A tyrosine stands at the heart of this binding site, on a helix that also displays valines, a methionine and an isoleucine. The target is a DUF2383 domain-containing protein from Pseudoalteromonas, and the binder is a 70-residue minibinder with two helices joined by a loop. Every structure and binding effect described here comes from computation, not measurement.

Target sequence: MQRSEKITDIIKVLKGGIDFYSDAKDNIDSNDVRTVFQNMIDEKHKAVTDLQPFAIEEQGEIETGSDTLVDVRKTYTKVMSAIKSNEEHTYIKHLEEVEDKVLEEFDDALEESQPPQCAQVLSQLRERMQICHDKMKALQEATS

Starting binder: SPRARTLRRFIAIFRRHLAILQAQKARLEAAGRDPDAERDTFGNGRSDLIYMLEMGISLLEDMLAEAEAQ

Predicted starting complex, target first:
Amino acid sequence: MQRSEKITDIIKVLKGGIDFYSDAKDNIDSNDVRTVFQNMIDEKHKAVTDLQPFAIEEQGEIETGSDTLVDVRKTYTKVMSAIKSNEEHTYIKHLEEVEDKVLEEFDDALEESQPPQCAQVLSQLRERMQICHDKMKALQEATS
Amino acid sequence: SPRARTLRRFIAIFRRHLAILQAQKARLEAAGRDPDAERDTFGNGRSDLIYMLEMGISLLEDMLAEAEAQ
Repeated sequence: MQRSEKITDIIKVLKGGIDFYSDAKDNIDSNDVRTVFQNMIDEKHKAVTDLQPFAIEEQGEIETGSDTLVDVRKTYTKVMSAIKSNEEHTYIKHLEEVEDKVLEEFDDALEESQPPQCAQVLSQLRERMQICHDKMKALQEATS
Repeated sequence: SPRARTLRRFIAIFRRHLAILQAQKARLEAAGRDPDAERDTFGNGRSDLIYMLEMGISLLEDMLAEAEAQ
């Protein structure tokens, strides 16, 4: 049976993006920009949900809980909270780079031989992520 | 500046944690083990946290460059 490949890599980037958009949203004063960030978060949550069935096949059994990983996560959160900034353009520039990485991961996965159902889902999500990318690129240009 | 010093400190902290995770990943891979079998409570594996630290460092370095240009 053909197994899906590189789906976990996509999910990692999507989850990282959700975290970065959430942090940036808490640091932005503009309602319009926060709305865009929330839309990016929502789209990435939908993509993660759609990809989970294929990630389970790729990953196998998942082990939970690690003191090291928990400590790194806590340190990251403390630092990001401490650096809060109103420098909107810096957040937007960095988040647009996240969108570039998301598309790269989808493209890498689509280059692999995938089960037909997985390939269809990947292609549909890639199209939605292109829309996300284009919105963030436009936002970057408007705020630079 | 105080901001630049703070940002450099935070970058150093992230780089230290990044090095730890990268070393663990390399050791596990050399042993033929899955570096992402262990997860945090949100399902993030070692590679996820490496990516998150890398993105955080990139953001912090941009902020530092802006602070030093002031």

At the start, the binder's first helix lies along target Val72, Tyr76 and Val79. Its loop passes target Leu69 and Arg73, and its second helix runs from target Lys12 to Tyr91. Each trial builds on the best design so far and is compared with it.

Trial 1 modifies the binder through Asp48 to Thr, and its predicted affinity rises sharply. Near the start of the second helix, aspartate rested against target Lys12, whereas neutral threonine only grazes target Lys12, Lys15 and Gly16. The benefit may be indirect, since the binder's loop gains hydrogen bonds to target Ser66 and Asp19 and a contact with target Arg73. Thr48 is carried forward.

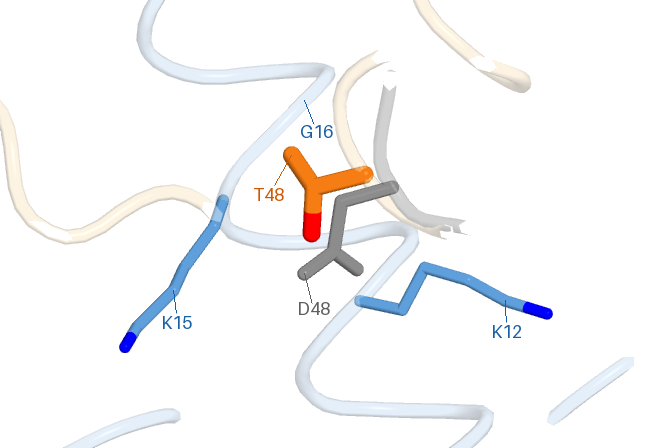
Asp48 to Thr beside target Lys12, Lys15 and Gly16, with the old side chain gray, the new one orange and target residues blue. The close-ups each come from a single predicted structure, whose polar contacts are dashed; the text goes by what most predictions agree on, which may be fewer bonds.

In trial 2, Arg3 to Asn, Asn44 to Pro and Leu59 to Ile probably impair binding. The first helix loses its salt bridge to target Glu87, and the loop trades a hydrogen bond to target Asp19 for a backbone one to target Arg73. Isoleucine keeps leucine's partners, so the lost polar links may be responsible, though no mutation is isolated.

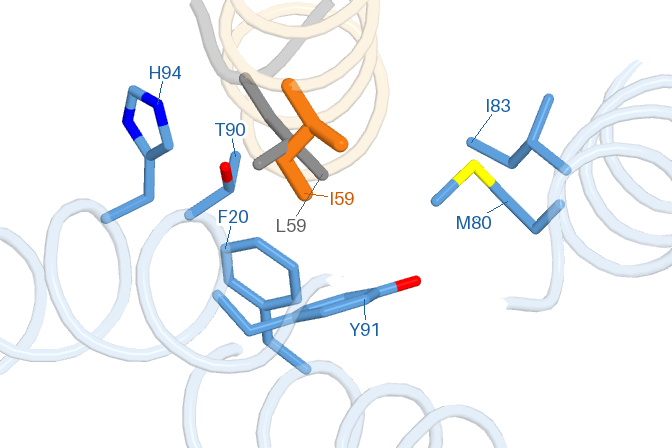
Leu59 to Ile among target Phe20, Thr90, Tyr91 and His94.

Trial 3's His17 to Ala, Arg39 to Lys and Thr41 to Pro leave the modelled binder about as sticky as before. Alanine, in the first helix, keeps target Val72 but loses Thr75. In the loop, lysine pairs with target Glu58 and proline settles against target Val70. Gains and losses may cancel, and none is kept.

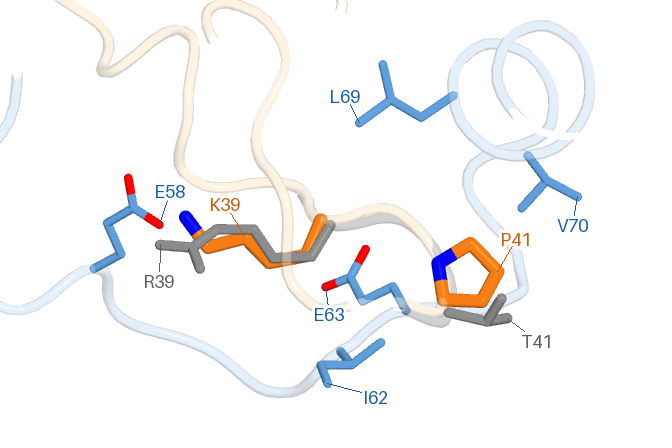
Arg39 to Lys and Thr41 to Pro near target Glu58, Ile62 and Val70.

With Leu59 to Lys in trial 4, predicted affinity falls. Leucine on the second helix nestled among target Phe20, Thr90, Tyr91 and His94. Lysine reaches target Ile83 but lets go of Phe20 and Thr90, and its charge is probably ill suited to this largely aromatic pocket.

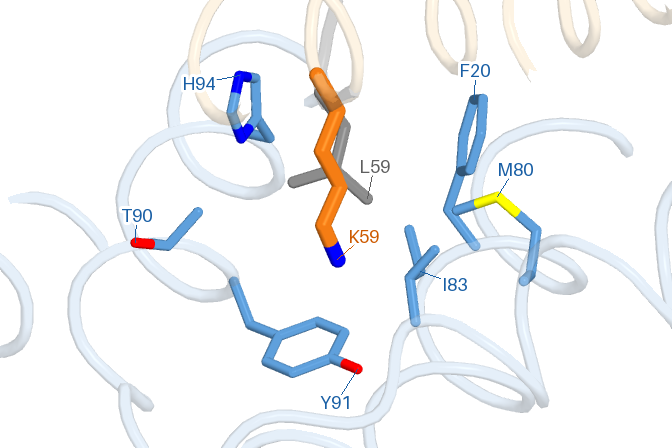
Leu59 to Lys with target Phe20, Ile83, Tyr91 and His94.

Leu21 to Ile, in trial 5, probably makes little difference to binding. Both side chains reach target Val72 from the first helix, suggesting that this spot accepts either hydrophobic shape. Leucine stays.

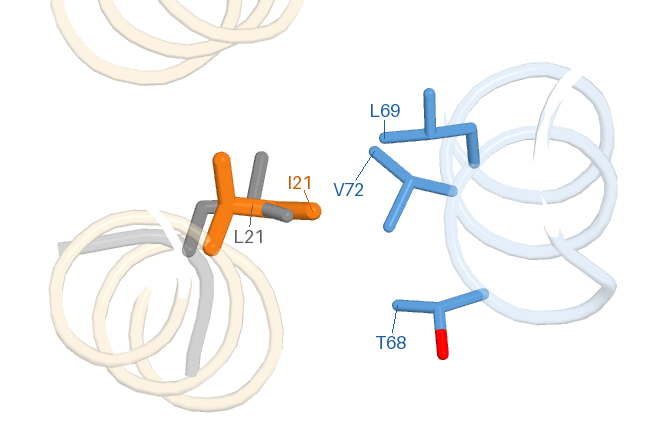
Leu21 to Ile near target Thr68, Leu69 and Val72.

In trial 6, Ala37 to Ser renders the binder scarcely more or less sticky in the model. Alanine merely brushed the target loop around Glu63, while serine makes a backbone-to-backbone hydrogen bond with that residue. Such a bond may do little more than replace one to water, and alanine is retained.

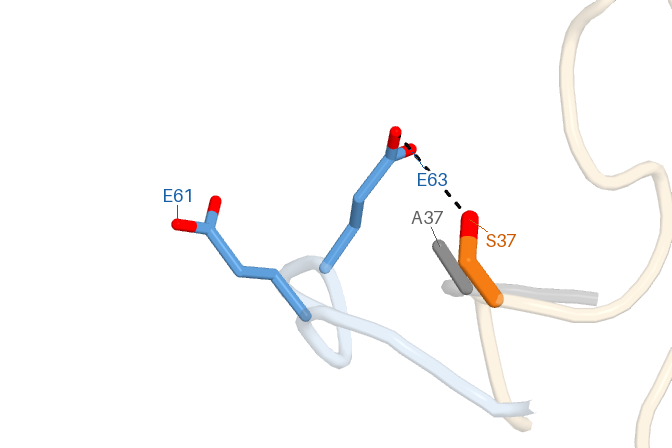
Ala37 to Ser beside target Glu61 and Glu63.

Trial 7 brings Glu38 to Asp, Arg39 to Glu and Leu49 to Arg, and computed affinity drops steeply. The binder's loop loses its hydrogen bonds to target Ser66 and Glu63, while position 49 on the second helix leaves target Leu69 and Arg73 for Val72. Extra negative charge near an acidic target loop, and positive charge on a hydrophobic patch, could both contribute.

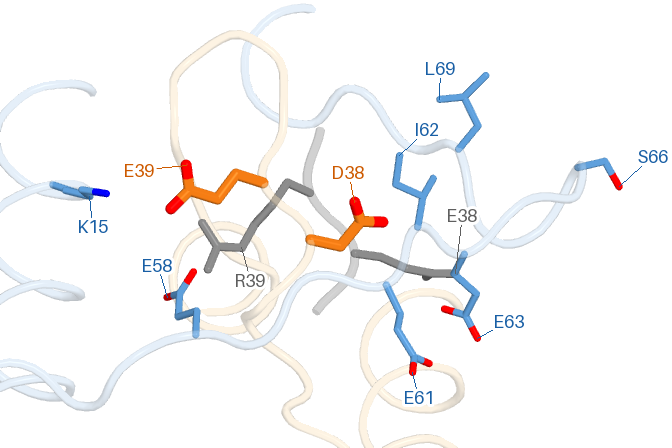
Glu38 to Asp and Arg39 to Glu near target Ile62, Glu63 and Ser66.

Phe14 to Arg, His17 to Arg and Gln24 to Glu, in trial 8, probably impair binding severely. The variant cannot be placed reliably on the target, so its contacts are unknown. Phe14 had covered target Tyr76, Val79 and Met80, and charging this face of the first helix plausibly spoils its hydrophobic fit.

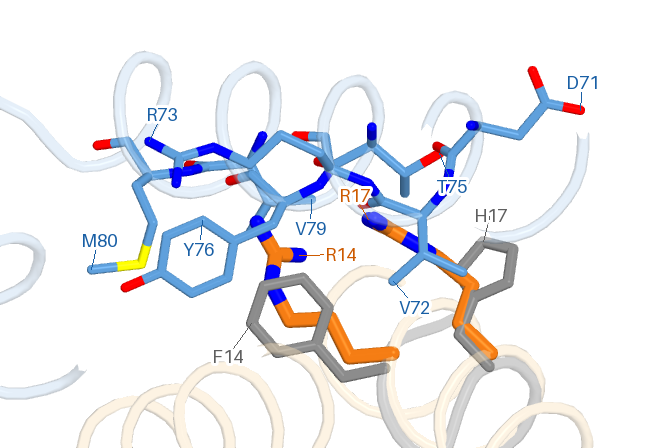
Phe14 to Arg and His17 to Arg, overlaid on the earlier pose, near target Val72, Tyr76 and Val79.

In trial 9, His17 to Asn and Arg39 to Lys make the modelled binder stickier. Asparagine keeps target Val72 and releases Thr75. Lysine only skims the surface, giving up arginine's backbone bond to target Glu63 but also its proximity to the like-charged target Lys15. Less repulsion may help, although Lys39 was also present in trial 3, and the contacts leave the gain largely unexplained. Both mutations are carried forward.

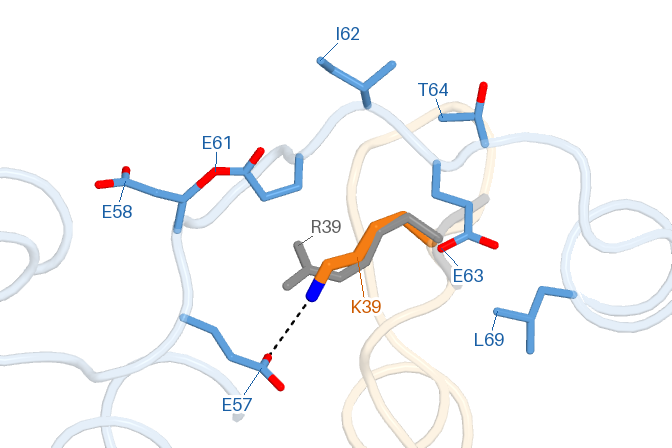
Arg39 to Lys near target Glu58, Glu63 and Leu69.

Trial 10 alters the second helix through Tyr51 to Asp, and predicted affinity falls. The ring spanned target Val13, Gly16 and Lys101, whereas aspartate hardly reaches Val13. Broad surface coverage appears more useful here than a short side chain opposite in charge to the lysine.

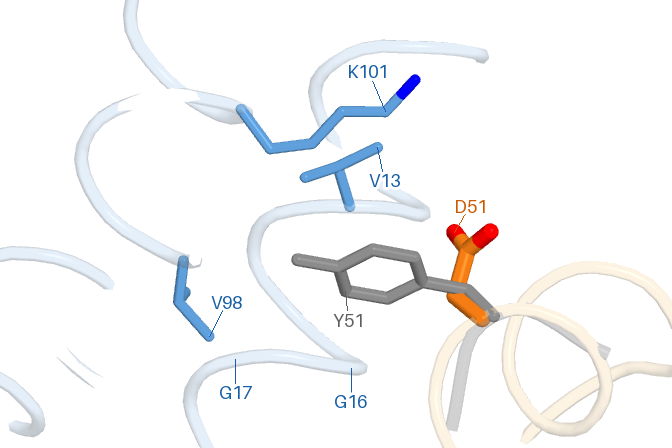
Tyr51 to Asp with target Val13, Gly16 and Lys101.

Pro2 to Glu, Phe42 to Asn and Ser58 to Ala, in trial 11, probably improve binding. Position 2 has no lasting target contact either way, the loop's asparagine meets target Arg73 as phenylalanine did, and alanine gives up a hydrogen bond to target His94. The contacts do not explain the gain, though alanine may steady the second helix. All three are carried forward.

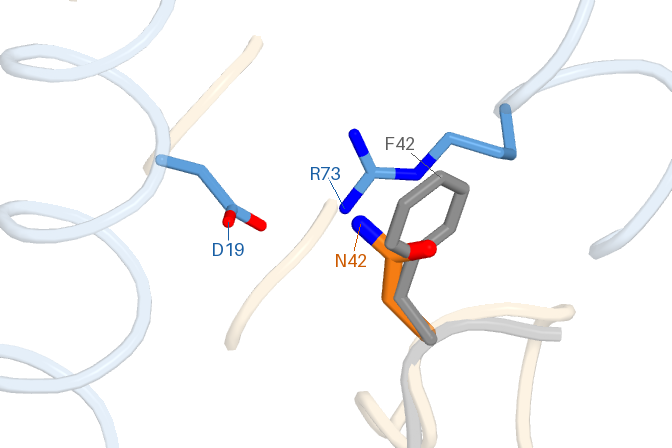
Phe42 to Asn near target Asp19 and Arg73.

In trial 12, Arg46 to Trp, Leu60 to Val and Asp62 to Thr render the binder less sticky in the model. All lie on the second helix. Tryptophan adds contact with target Thr68, but the shorter valine nearly loses target Ile83, and threonine forfeits the salt bridge to target Lys93. Either loss could outweigh the addition.

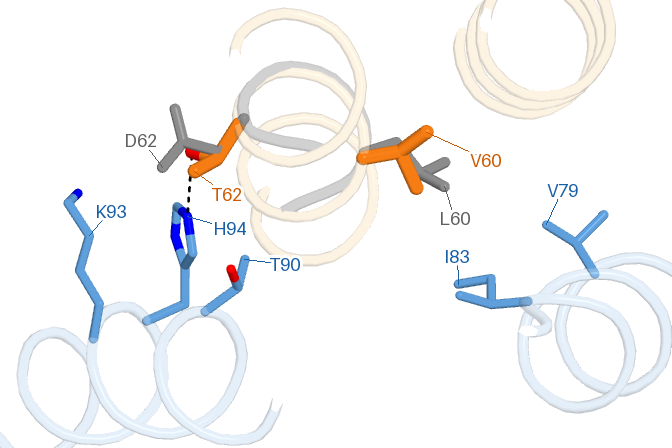
Asp62 to Thr and Leu60 to Val near target Ile83, Lys93 and His94.

Trial 13 introduces Phe10 to Ile, Asn17 to Val and Leu59 to Tyr, and predicted affinity plunges. Isoleucine loses target Ala82, valine keeps target Val72, and tyrosine exchanges target Phe20 for Met80. Binder Leu60 and Met63 also lose contacts, hinting that the bulky ring may displace the helix.

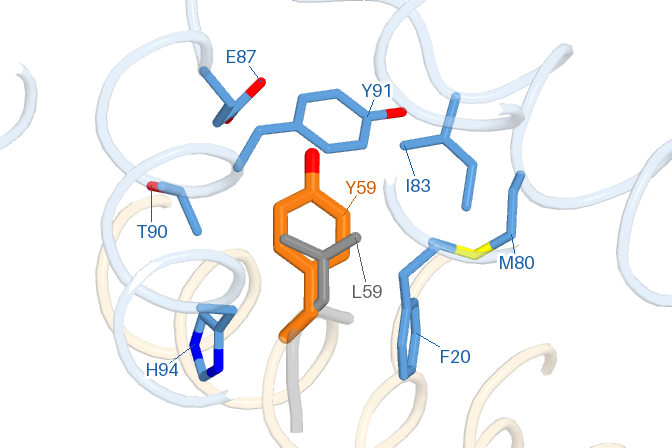
Leu59 to Tyr among target Phe20, Met80, Tyr91 and His94.

Lys39 to Glu, Ser47 to Tyr and Leu49 to Pro, in trial 14, probably weaken binding greatly. No trustworthy arrangement of the complex emerges. Ser47 had touched target Lys12, and Leu49 target Leu69. Proline may disrupt the second helix, while glutamate again brings negative charge toward the acidic target loop.

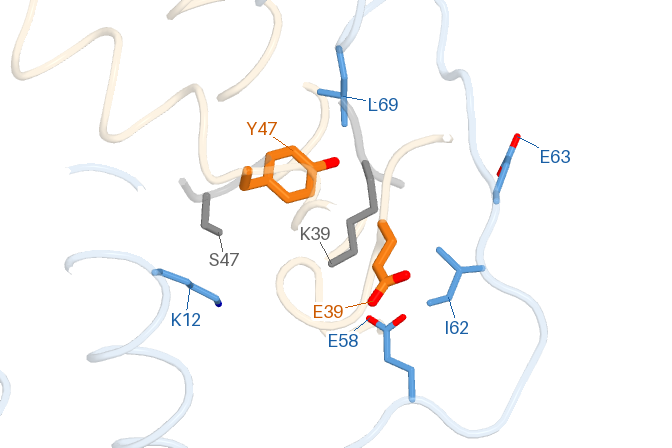
Lys39 to Glu and Ser47 to Tyr, overlaid on the earlier pose, near target Lys12, Glu58 and Glu63.

In trial 15, Phe14 to Tyr, Asn17 to Leu and Asn42 to Glu leave the modelled binder less sticky. Tyrosine adds a hydrogen bond to the backbone of target Tyr76, leucine reaches target Thr75, and glutamate still touches target Arg73. These contacts do not account for the decline, though burying a hydroxyl can be costly.

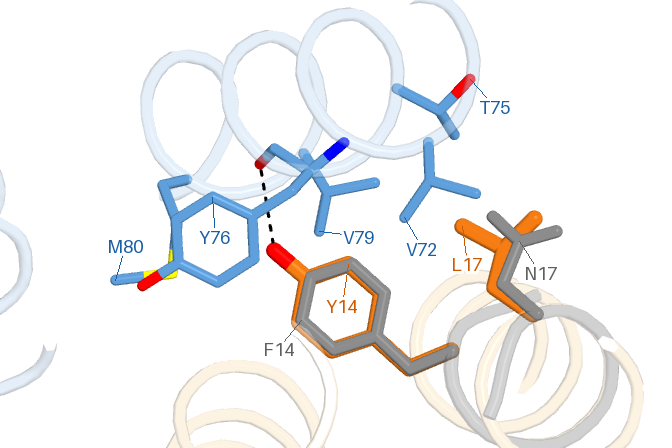
Phe14 to Tyr and Asn17 to Leu along target Val72, Thr75, Tyr76 and Val79.

Trial 16 changes the loop through Asp40 to Leu, and computed affinity falls. Leucine keeps target Leu69 and Arg73 and adds Val70, but cannot form aspartate's salt bridge with the arginine. That charge pairing seems worth more than the extra hydrophobic contact.

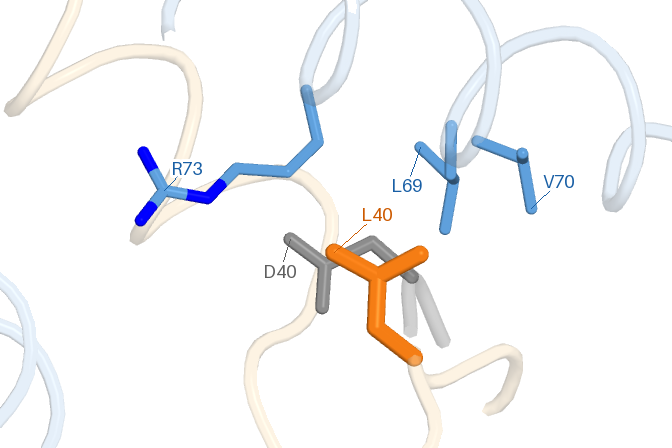
Asp40 to Leu beside target Leu69, Val70 and Arg73.

Arg3 to Glu, Glu38 to Asp and Asp62 to Asn, in trial 17, probably do great harm to binding. Position 3 now confronts target Glu87 with a like charge, and position 38 moves from target Glu63 and Ser66 to Leu69. Position 62 loses its bonds to target Lys93 and His94. The broken salt bridges are a plausible cause.

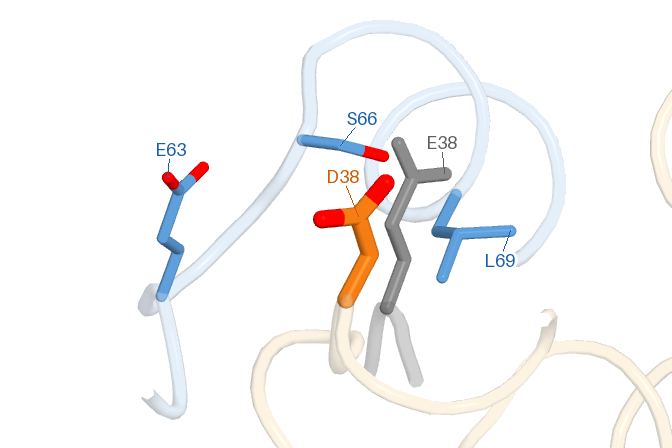
Glu38 to Asp near target Glu63, Ser66 and Leu69.

In trial 18, Asp36 to Glu, Asn42 to Phe and Leu59 to Met make the binder less sticky in the model. Glutamate touches target Lys12 without the former salt bridge, and phenylalanine still meets target Arg73. Methionine adds target Met80, while binder Met63 slips off target Tyr91. The lost pairing or the shifted packing may be to blame.

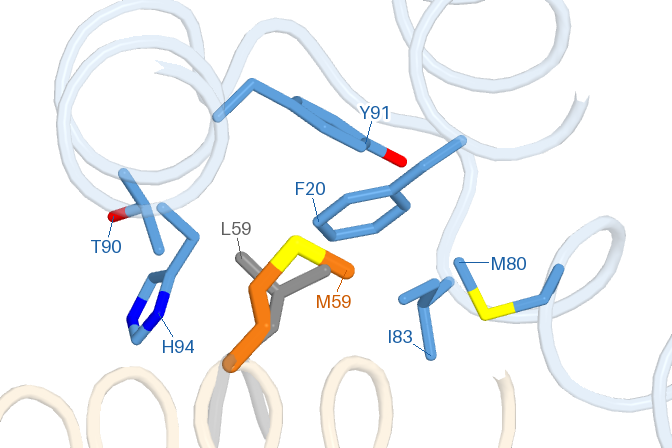
Leu59 to Met among target Phe20, Met80, Tyr91 and His94.

The best design overall comes from trial 11 and carries Glu2, Asn17, Lys39, Asn42, Thr48 and Ala58. It is predicted to bind far better than the start, with a confidently modelled interface.

Final binder: SERARTLRRFIAIFRRNLAILQAQKARLEAAGRDPDAEKDTNGNGRSTLIYMLEMGIALLEDMLAEAEAQ

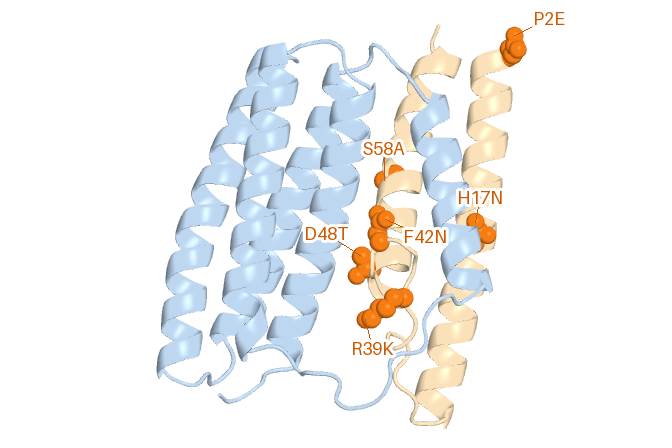
The final complex, with the target pale blue, the binder pale orange and side chains that differ from the start as orange spheres.

The predictions favor a hydrophobic core with binder Phe10 and Phe14 over the target helix from Tyr76 to Ile83, leucine or isoleucine at 21, and Leu49 against target Leu69. They favor a broad ring at 51, leucine at 59 in the aromatic pocket, and neutral threonine over aspartate at 48.

Around that core, they favor opposite charges: binder Arg3 with target Glu87, Asp36 with target Lys12, Asp40 with target Arg73, and Asp62 with target Lys93. Of these, only Asp40 is tested alone. Asparagines at 17 and 42 and lysine at 39 are favored only as parts of combinations. The changes to avoid are charge at 51 or 59 and, less certainly, charge at 14 or 49, glutamate at 39, and proline inside the second helix.